The target is 4a-hydroxytetrahydrobiopterin dehydratase from Oceanospirillales.

Target sequence: MSQCLEETALQTALAAMPGWEHLLVDGADAIGKCWHFADFAGAFRMAEQVAALAEERNHHPRMTVDWGKLTILWWSHEAGGVTSADLQMAQGCDAISG

Starting minibinder: SIFDRLPELSREDKRRMIEQYLIVAEVVLNPDDYRELARDMEALRAEGEIDSDRLREIVEKVGAKNPKMISAFEMLIRMFLNR

Predicted complex (target, then binder):
């Protein structure tokens, strides 16, 4: 079972991961990033790729698909915050968008 | 450069910085680059006083192939200076 990152490790990781921000989701620490697209279909296409990764790794985000925008949030429900697994998934999202 | 401020930090602070840096590196770096960094840091930590110049050299070496790891270490320096 992964443990929550201490604040120092979390902020250090975010410095290495441009565009990812620390925020609270239902009182738990999480990380989030937003991508922009020309239309709804582009945002949805990326969401489909992230969903496939999430199923492969059995670790799932909150995703919000808007016209021309995809917002993705990662946190580990059982840990109550951000773990190294969440950082790995965030890197996977960056690789998909890349 | 914020790296010039490394000597202001205690041995214990540098030790803790190395711990946090390795946690992040294991996630961010490919396995071979991580193992090289971890080996270099282990050798450095085995010394009685953590040499600031050696620590800088290790970070600059990993940063040459992984520039985002420079940003991560700079953040660590800032955080430990503000403690």
């Amino acid at each position: 079972m992964s443990q929550c990152l201490e604040e120092t490790a979390l902020q250090t990781a975010l410095a290495a991961m441009p565009g990812w921000e620390h925020l609270l989701v239902d009182g738990a620490d999480a990380i989030g990033k937003c991508w922009h697209f020309a239309d709804f279909a582009g945002a949805f296409r990326m969401a489909e790729q992230v969903a496939a990764l999430a199923e492969e790794r059995n670790h799932h985000p909150r995703m919000t698909v808007d016209w021309g925008k995809l917002t993705i949030l990662w946190w580990s429900h059982e840990a109550g915050g951000v773990t190294s697994a969440d950082l790995q998934m965030a890197q996977g999202c960056d690789a998909i968008s890349g | 450069s914020i790296f010039d401020r490394l000597p202001e930090l205690s041995r214990e602070d540098k030790r803790r910085m190395i711990e946090q840096y390795l946690i992040v590196a294991e996630v961010v770096l490919n396995p071979d680059d991580y193992r090289e960094l971890a080996r270099d840091m282990e050798a450095l930590r085995a010394e009685g006083e953590i040499d600031s110049d050696r620590l800088r050299e290790i970070v600059e070496k990993v940063g040459a192939k992984n520039p985002k790891m420079i940003s991560a270490f700079e953040m660590l320096i800032r955080m430990f200076l503000n403690r």

All structures and binding effects described here come from computation, not measurement.

Problem: Binder Met79, in helix 5, rests against target Glu7, Thr8 and Gln11. What does Met79→Gln do?

Solution: It is predicted to diminish binding sharply, and the complex can no longer be modelled reliably. Glutamine is similar in length but polar, so the site probably needs methionine's greasy tip. Met79 stays.

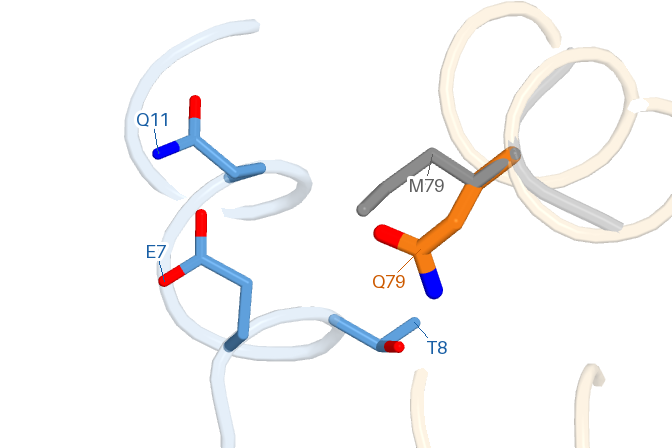
Met79→Gln overlaid on the earlier complex near target Glu7, Thr8 and Gln11, with the old side chain gray, the new one orange and target residues blue. Only one of the repeated predictions is pictured each time, with dashes for its possible hydrogen bonds; some don't hold up in repeat predictions, and the text doesn't count them.

Problem: Binder Asn30 sits in a loop and makes no lasting contact with the target. How does Asn30→Asp fare?

Solution: The predicted effect is positive, and Asp30 joins the working design. It makes no lasting contact either, so the interface does not explain the gain.

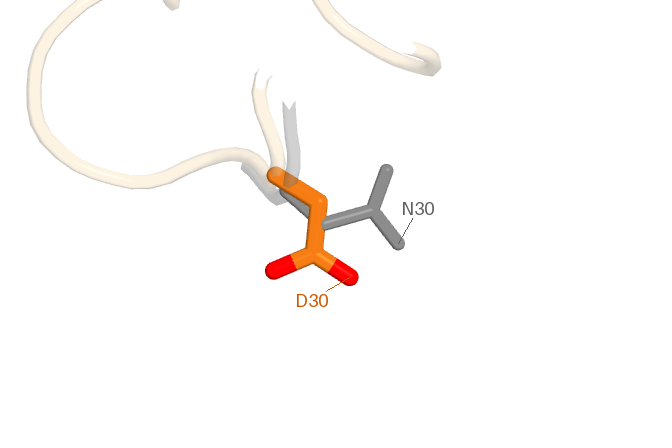
Asn30→Asp, with no target residue near enough to draw.

Problem: With Asp30 in place, binder Met79 touches target Thr8 and Gln11. What does Met79→Gln do here?

Solution: Predicted binding falls steeply, with no dependable placement on the target. The loop edit does not seem to relieve the need for a nonpolar residue at 79.

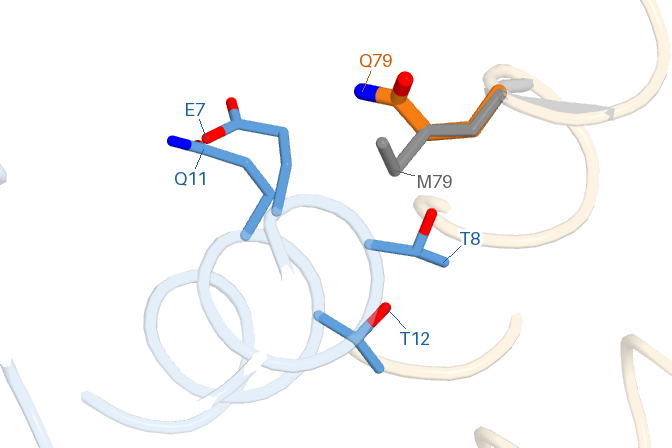
Met79→Gln overlaid on the earlier complex beside target Glu7, Thr8, Gln11 and Thr12.

Problem: Binder Met75, one helical turn away, lies against target Ala15. What comes of Met75→Ser?

Solution: The predicted effect is strongly negative, and the binder's position becomes uncertain. Serine is probably too short and polar to cover alanine's methyl group, so methionine remains.

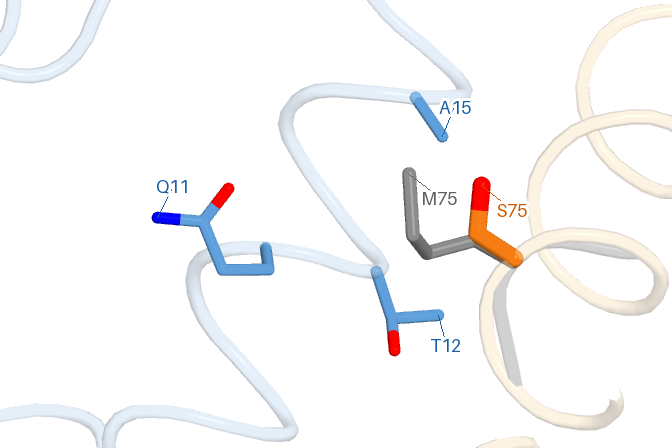
Met75→Ser overlaid on the earlier complex near target Gln11, Thr12 and Ala15.

Problem: Binder Leu76, also in helix 5, presses on target Thr12. How does Leu76→Trp change things?

Solution: This edit is predicted to diminish binding greatly and yields no trustworthy complex. Tryptophan is hydrophobic too, which suggests that shape matters: its broad ring may not fit where leucine does.

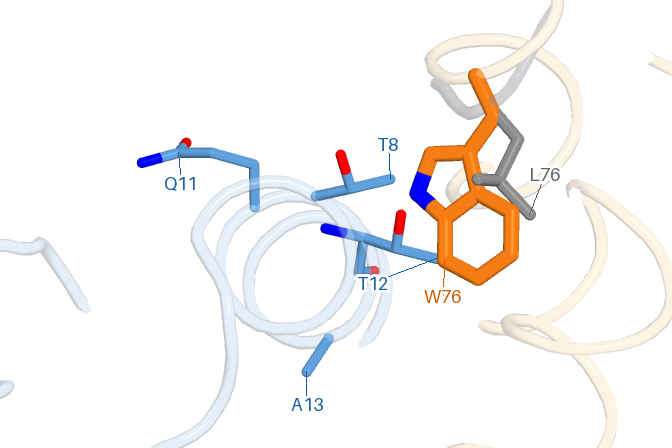
Leu76→Trp overlaid on the earlier complex near target Thr8, Gln11, Thr12 and Ala13.

Problem: In helix 2, binder Ile23 only grazes target Leu5 and Ala9. What follows from Ile23→Trp?

Solution: A large loss of binding is predicted, with no reliable arrangement of the two proteins. Light contact need not mean spare room, and the ring may crowd the target or the binder's own helices.

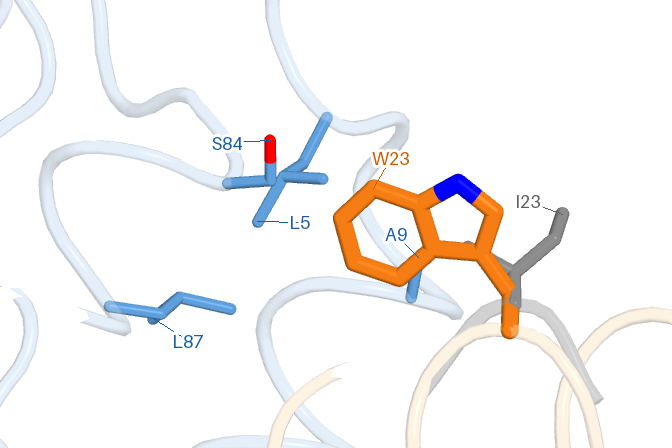
Ile23→Trp with target Leu5, Ala9, Ser84 and Leu87.

Problem: Binder Ala72, in helix 5, brushes target Thr12, Ala15 and Ala16. What does Ala72→Lys bring?

Solution: Its predicted effect is heavily negative, and the binder has no clear placement. Small side chains let helices approach closely, so lysine is probably too long for this spot.

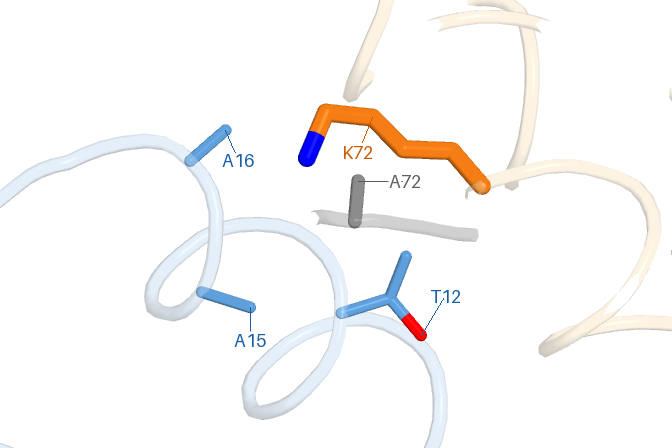
Ala72→Lys facing target Thr12, Ala15 and Ala16.

Problem: Binder Phe80, in helix 5, makes slight contact with target Thr8. What is the effect of Phe80→Ile?

Solution: The step is predicted to diminish binding, so Phe80 stays. Ile80 has no lasting target contact. Elsewhere, binder Arg16 gains a salt bridge to target Glu6 and binder Met75 meets target Thr12, but binder Val28 loses its backbone hydrogen bond to target Gln91. The aromatic ring may help hold the binding face in position.

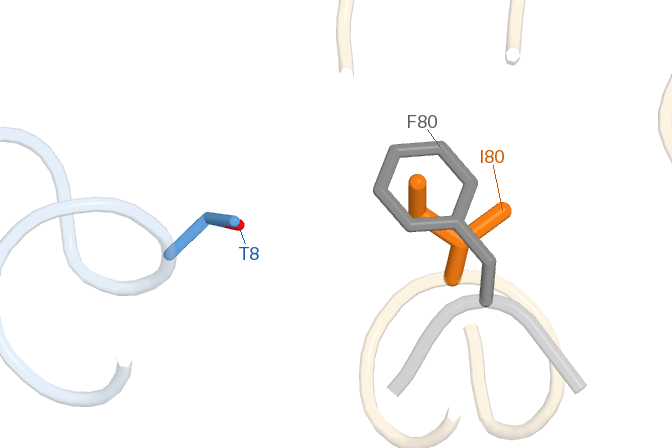
Phe80→Ile beside target Thr8.

Problem: Binder Val28, in helix 2, leans on target Gln91 as well as making that backbone hydrogen bond. How does Val28→Met turn out?

Solution: It is predicted to boost binding greatly, and the working design now carries Asn30→Asp/Val28→Met. Met28 still touches target Gln91, though without the hydrogen bond, and also reaches target Ala13 and Met17. The longer, flexible side chain probably covers nonpolar surface beyond valine's reach.

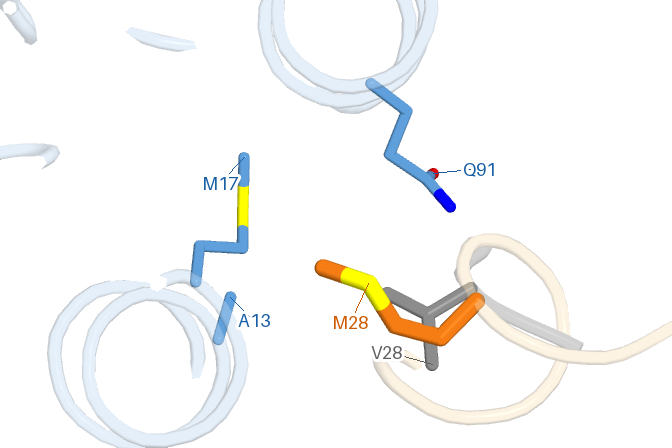
Val28→Met among target Ala13, Met17 and Gln91.

Problem: In this new working design, binder Met79 still meets target Thr8 and Gln11. What happens with Met79→Gln?

Solution: The predicted effect is again strongly negative. This time the contacts can be read: Gln79 keeps target Thr8 but loses Gln11. An amide seems a poor substitute for methionine against the carbon-rich parts of these polar residues.

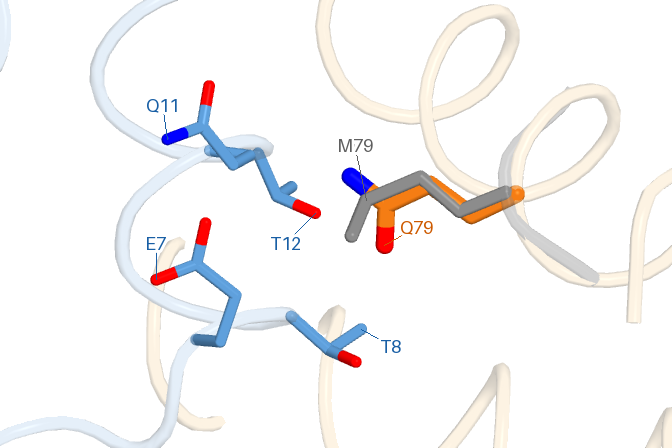
Met79→Gln near target Glu7, Thr8, Gln11 and Thr12.

Problem: Binder Met75 now spans target Gln11, Thr12 and Ala15. How does Met75→Ser play out alongside Met28?

Solution: It is predicted to diminish binding, though less drastically than before. Ser75 only skims those residues. Binder Met79 picks up target Thr12, while binder Met28 loses target Ala13. Serine apparently leaves a gap that these shifts cannot make good.

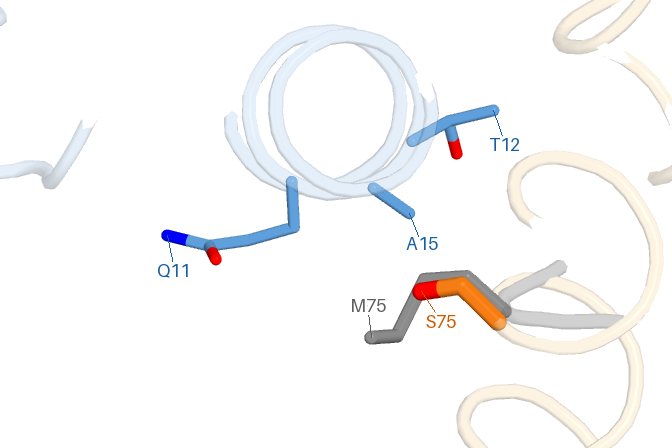
Met75→Ser opposite target Gln11, Thr12 and Ala15.

Problem: Binder Val27, in helix 2, nestles against target Ser84, Leu87 and Gln88. What results from Val27→His?

Solution: Predicted binding drops sharply, and valine is retained. Of those target residues, His27 keeps only Ser84. A flat, polar ring probably suits the surface around Leu87 less well than compact, hydrophobic valine.

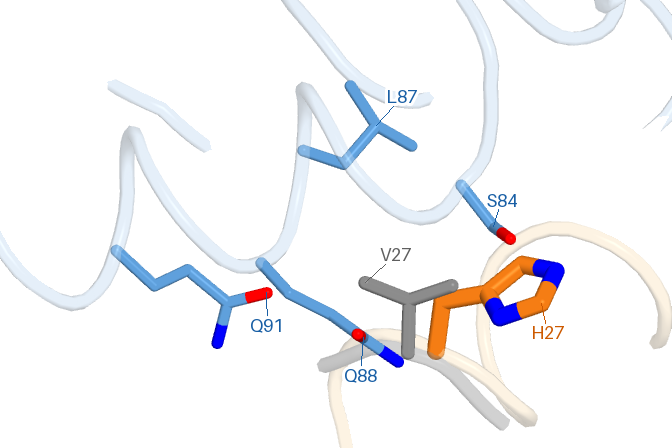
Val27→His with target Ser84, Leu87, Gln88 and Gln91.

Problem: Binder Ser71, in helix 5, lightly touches target Ala15. What does Ser71→Met do?

Solution: The predicted effect is negative, so Ser71 remains. Met71 makes only glancing contact with target Ala15 and Pro18. It may leave a greasy side chain exposed at the rim while burying little in return.

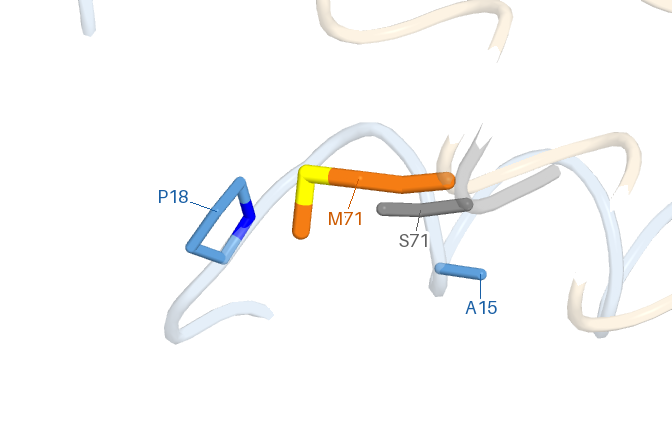
Ser71→Met near target Ala15 and Pro18.

Problem: Binder Ala72 now sits snugly on target Thr12. How does Ala72→Met fare?

Solution: It is predicted to diminish binding severely. Met72 touches target Thr12 and Ala16, but binder Met28 loses target Ala13. Since both charged lysine and neutral methionine fare badly, bulk is the likely cause, perhaps by wedging the helices apart.

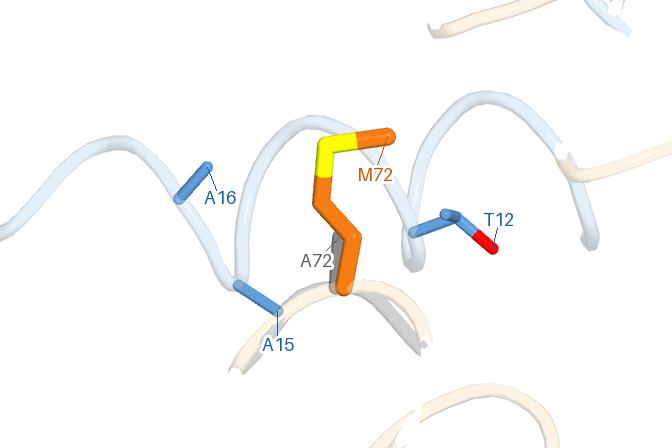
Ala72→Met facing target Thr12, Ala15 and Ala16.

Problem: Binder Leu76 continues to rest on target Thr12. What comes of Leu76→Ile?

Solution: The predicted effect is strongly negative, with no dependable model of the complex. Isoleucine matches leucine in size but branches nearer the backbone. Together with the tryptophan result, this suggests a need for leucine's particular shape.

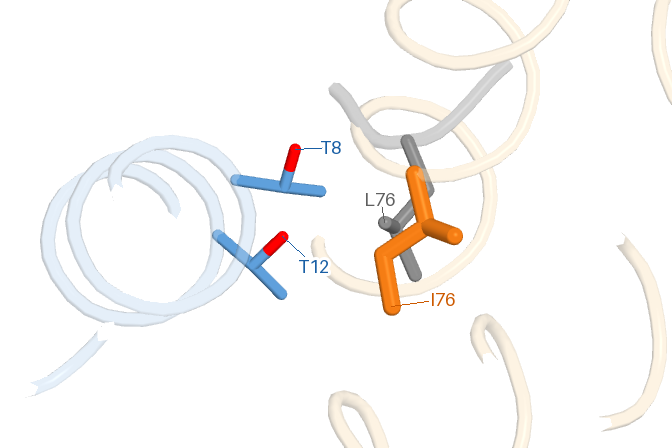
Leu76→Ile beside target Thr8 and Thr12.

Problem: Binder Lys68, in helix 5, lies against target Ala16. What follows from Lys68→Gln?

Solution: This edit is predicted to boost binding and enters the working design. Gln68 touches the same target alanine, so contacts alone do not account for the gain. A neutral side chain may be easier than a charged one to hold against this nonpolar spot.

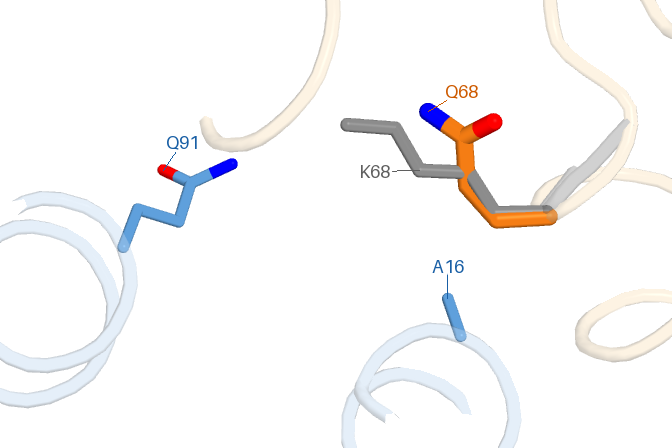
Lys68→Gln near target Ala16 and Gln91.

Problem: With Gln68 adopted, binder Met79 still contacts target Thr8 and Gln11. What does Met79→Gln do in this setting?

Solution: Once more the predicted loss is large, and the binder cannot be placed reliably. Gains elsewhere apparently do not replace methionine's nonpolar contact.

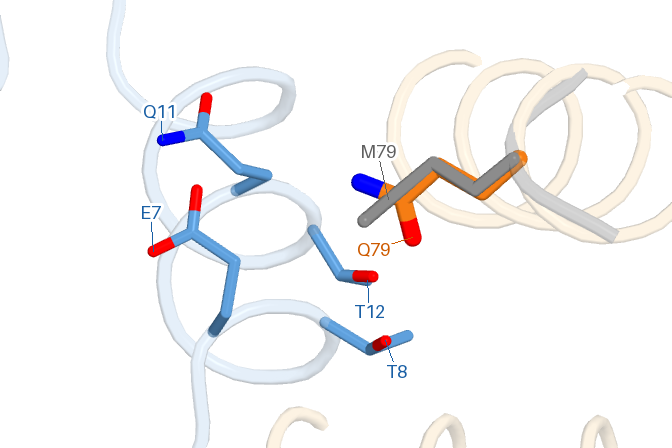
Met79→Gln overlaid on the earlier complex by target Glu7, Thr8, Gln11 and Thr12.

Problem: Binder Ala64, in helix 4, has no lasting contact with the target. How does Ala64→Arg turn out?

Solution: Predicted binding is essentially unchanged, and Ala64 stays. Arg64 finds no steady partner on the target either, which probably explains why the added bulk and charge matter so little.

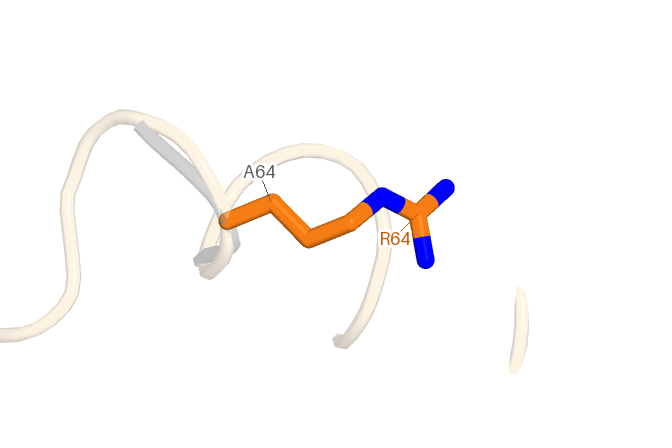
Ala64→Arg, with no target residue close enough to show.

Problem: Binder Arg16, in helix 2, makes no steady target contact in the working design. What is the effect of Arg16→Leu?

Solution: The predicted effect is neutral, and Arg16 is kept. Leu16 does not engage the target either. The salt bridge to target Glu6 seen in an earlier variant seems not to be something this design relies on.

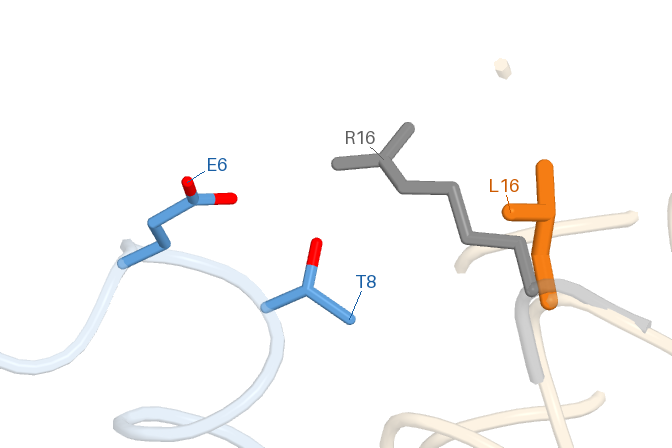
Arg16→Leu near target Glu6 and Thr8.

The best design overall carries Val28→Met/Asn30→Asp/Lys68→Gln. It is predicted to bind far better than the starting design, and its interface is modelled with confidence.

Final sequence: SIFDRLPELSREDKRRMIEQYLIVAEVMLDPDDYRELARDMEALRAEGEIDSDRLREIVEKVGAKNPQMISAFEMLIRMFLNR

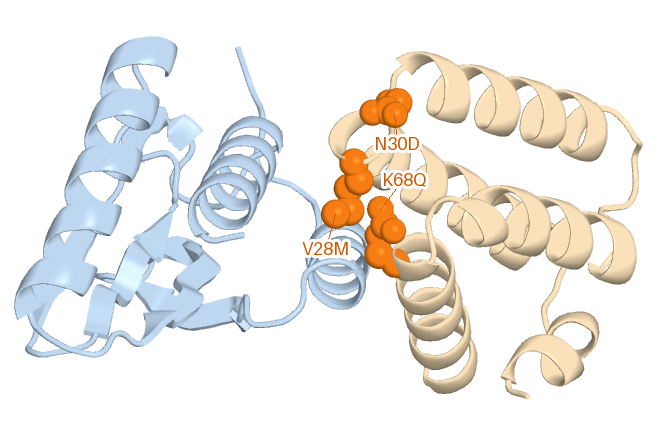
The whole final complex, with the target pale blue, the binder pale orange and the side chains that differ from the start as orange spheres.

The predictions favor a close, largely nonpolar fit of binder helices 2 and 5 against the target helix bearing Thr8, Ala9, Thr12 and Ala16. In helix 2, compact Val27 meets target Ser84 and Leu87, while long, flexible Met28 reaches target Ala16, Met17 and Gln91 in the final model. Binder Val24 covers target Ala9, Thr12 and Ala13, and binder Gln20 touches target Thr8 and hydrogen-bonds to the backbone of target Ala9, although neither binder position was varied.

In helix 5, the predictions favor tiny Ala72 and precisely shaped Leu76 over target Thr12, methionine at 75 against target Ala15, and methionine at 79 against target Thr8 and Gln11. Neutral glutamine is preferred to lysine at binder position 68, and aspartate to asparagine at 30, away from the contacts.

They argue against bulk at binder positions 23, 71 and 72, the polar replacements tried at 27, 75 and 79, reshaping Leu76, and trading Phe80 for isoleucine. Extra hydrophobic length is favored where it reaches uncovered target surface, as at 28, and disfavored where the helices already sit close.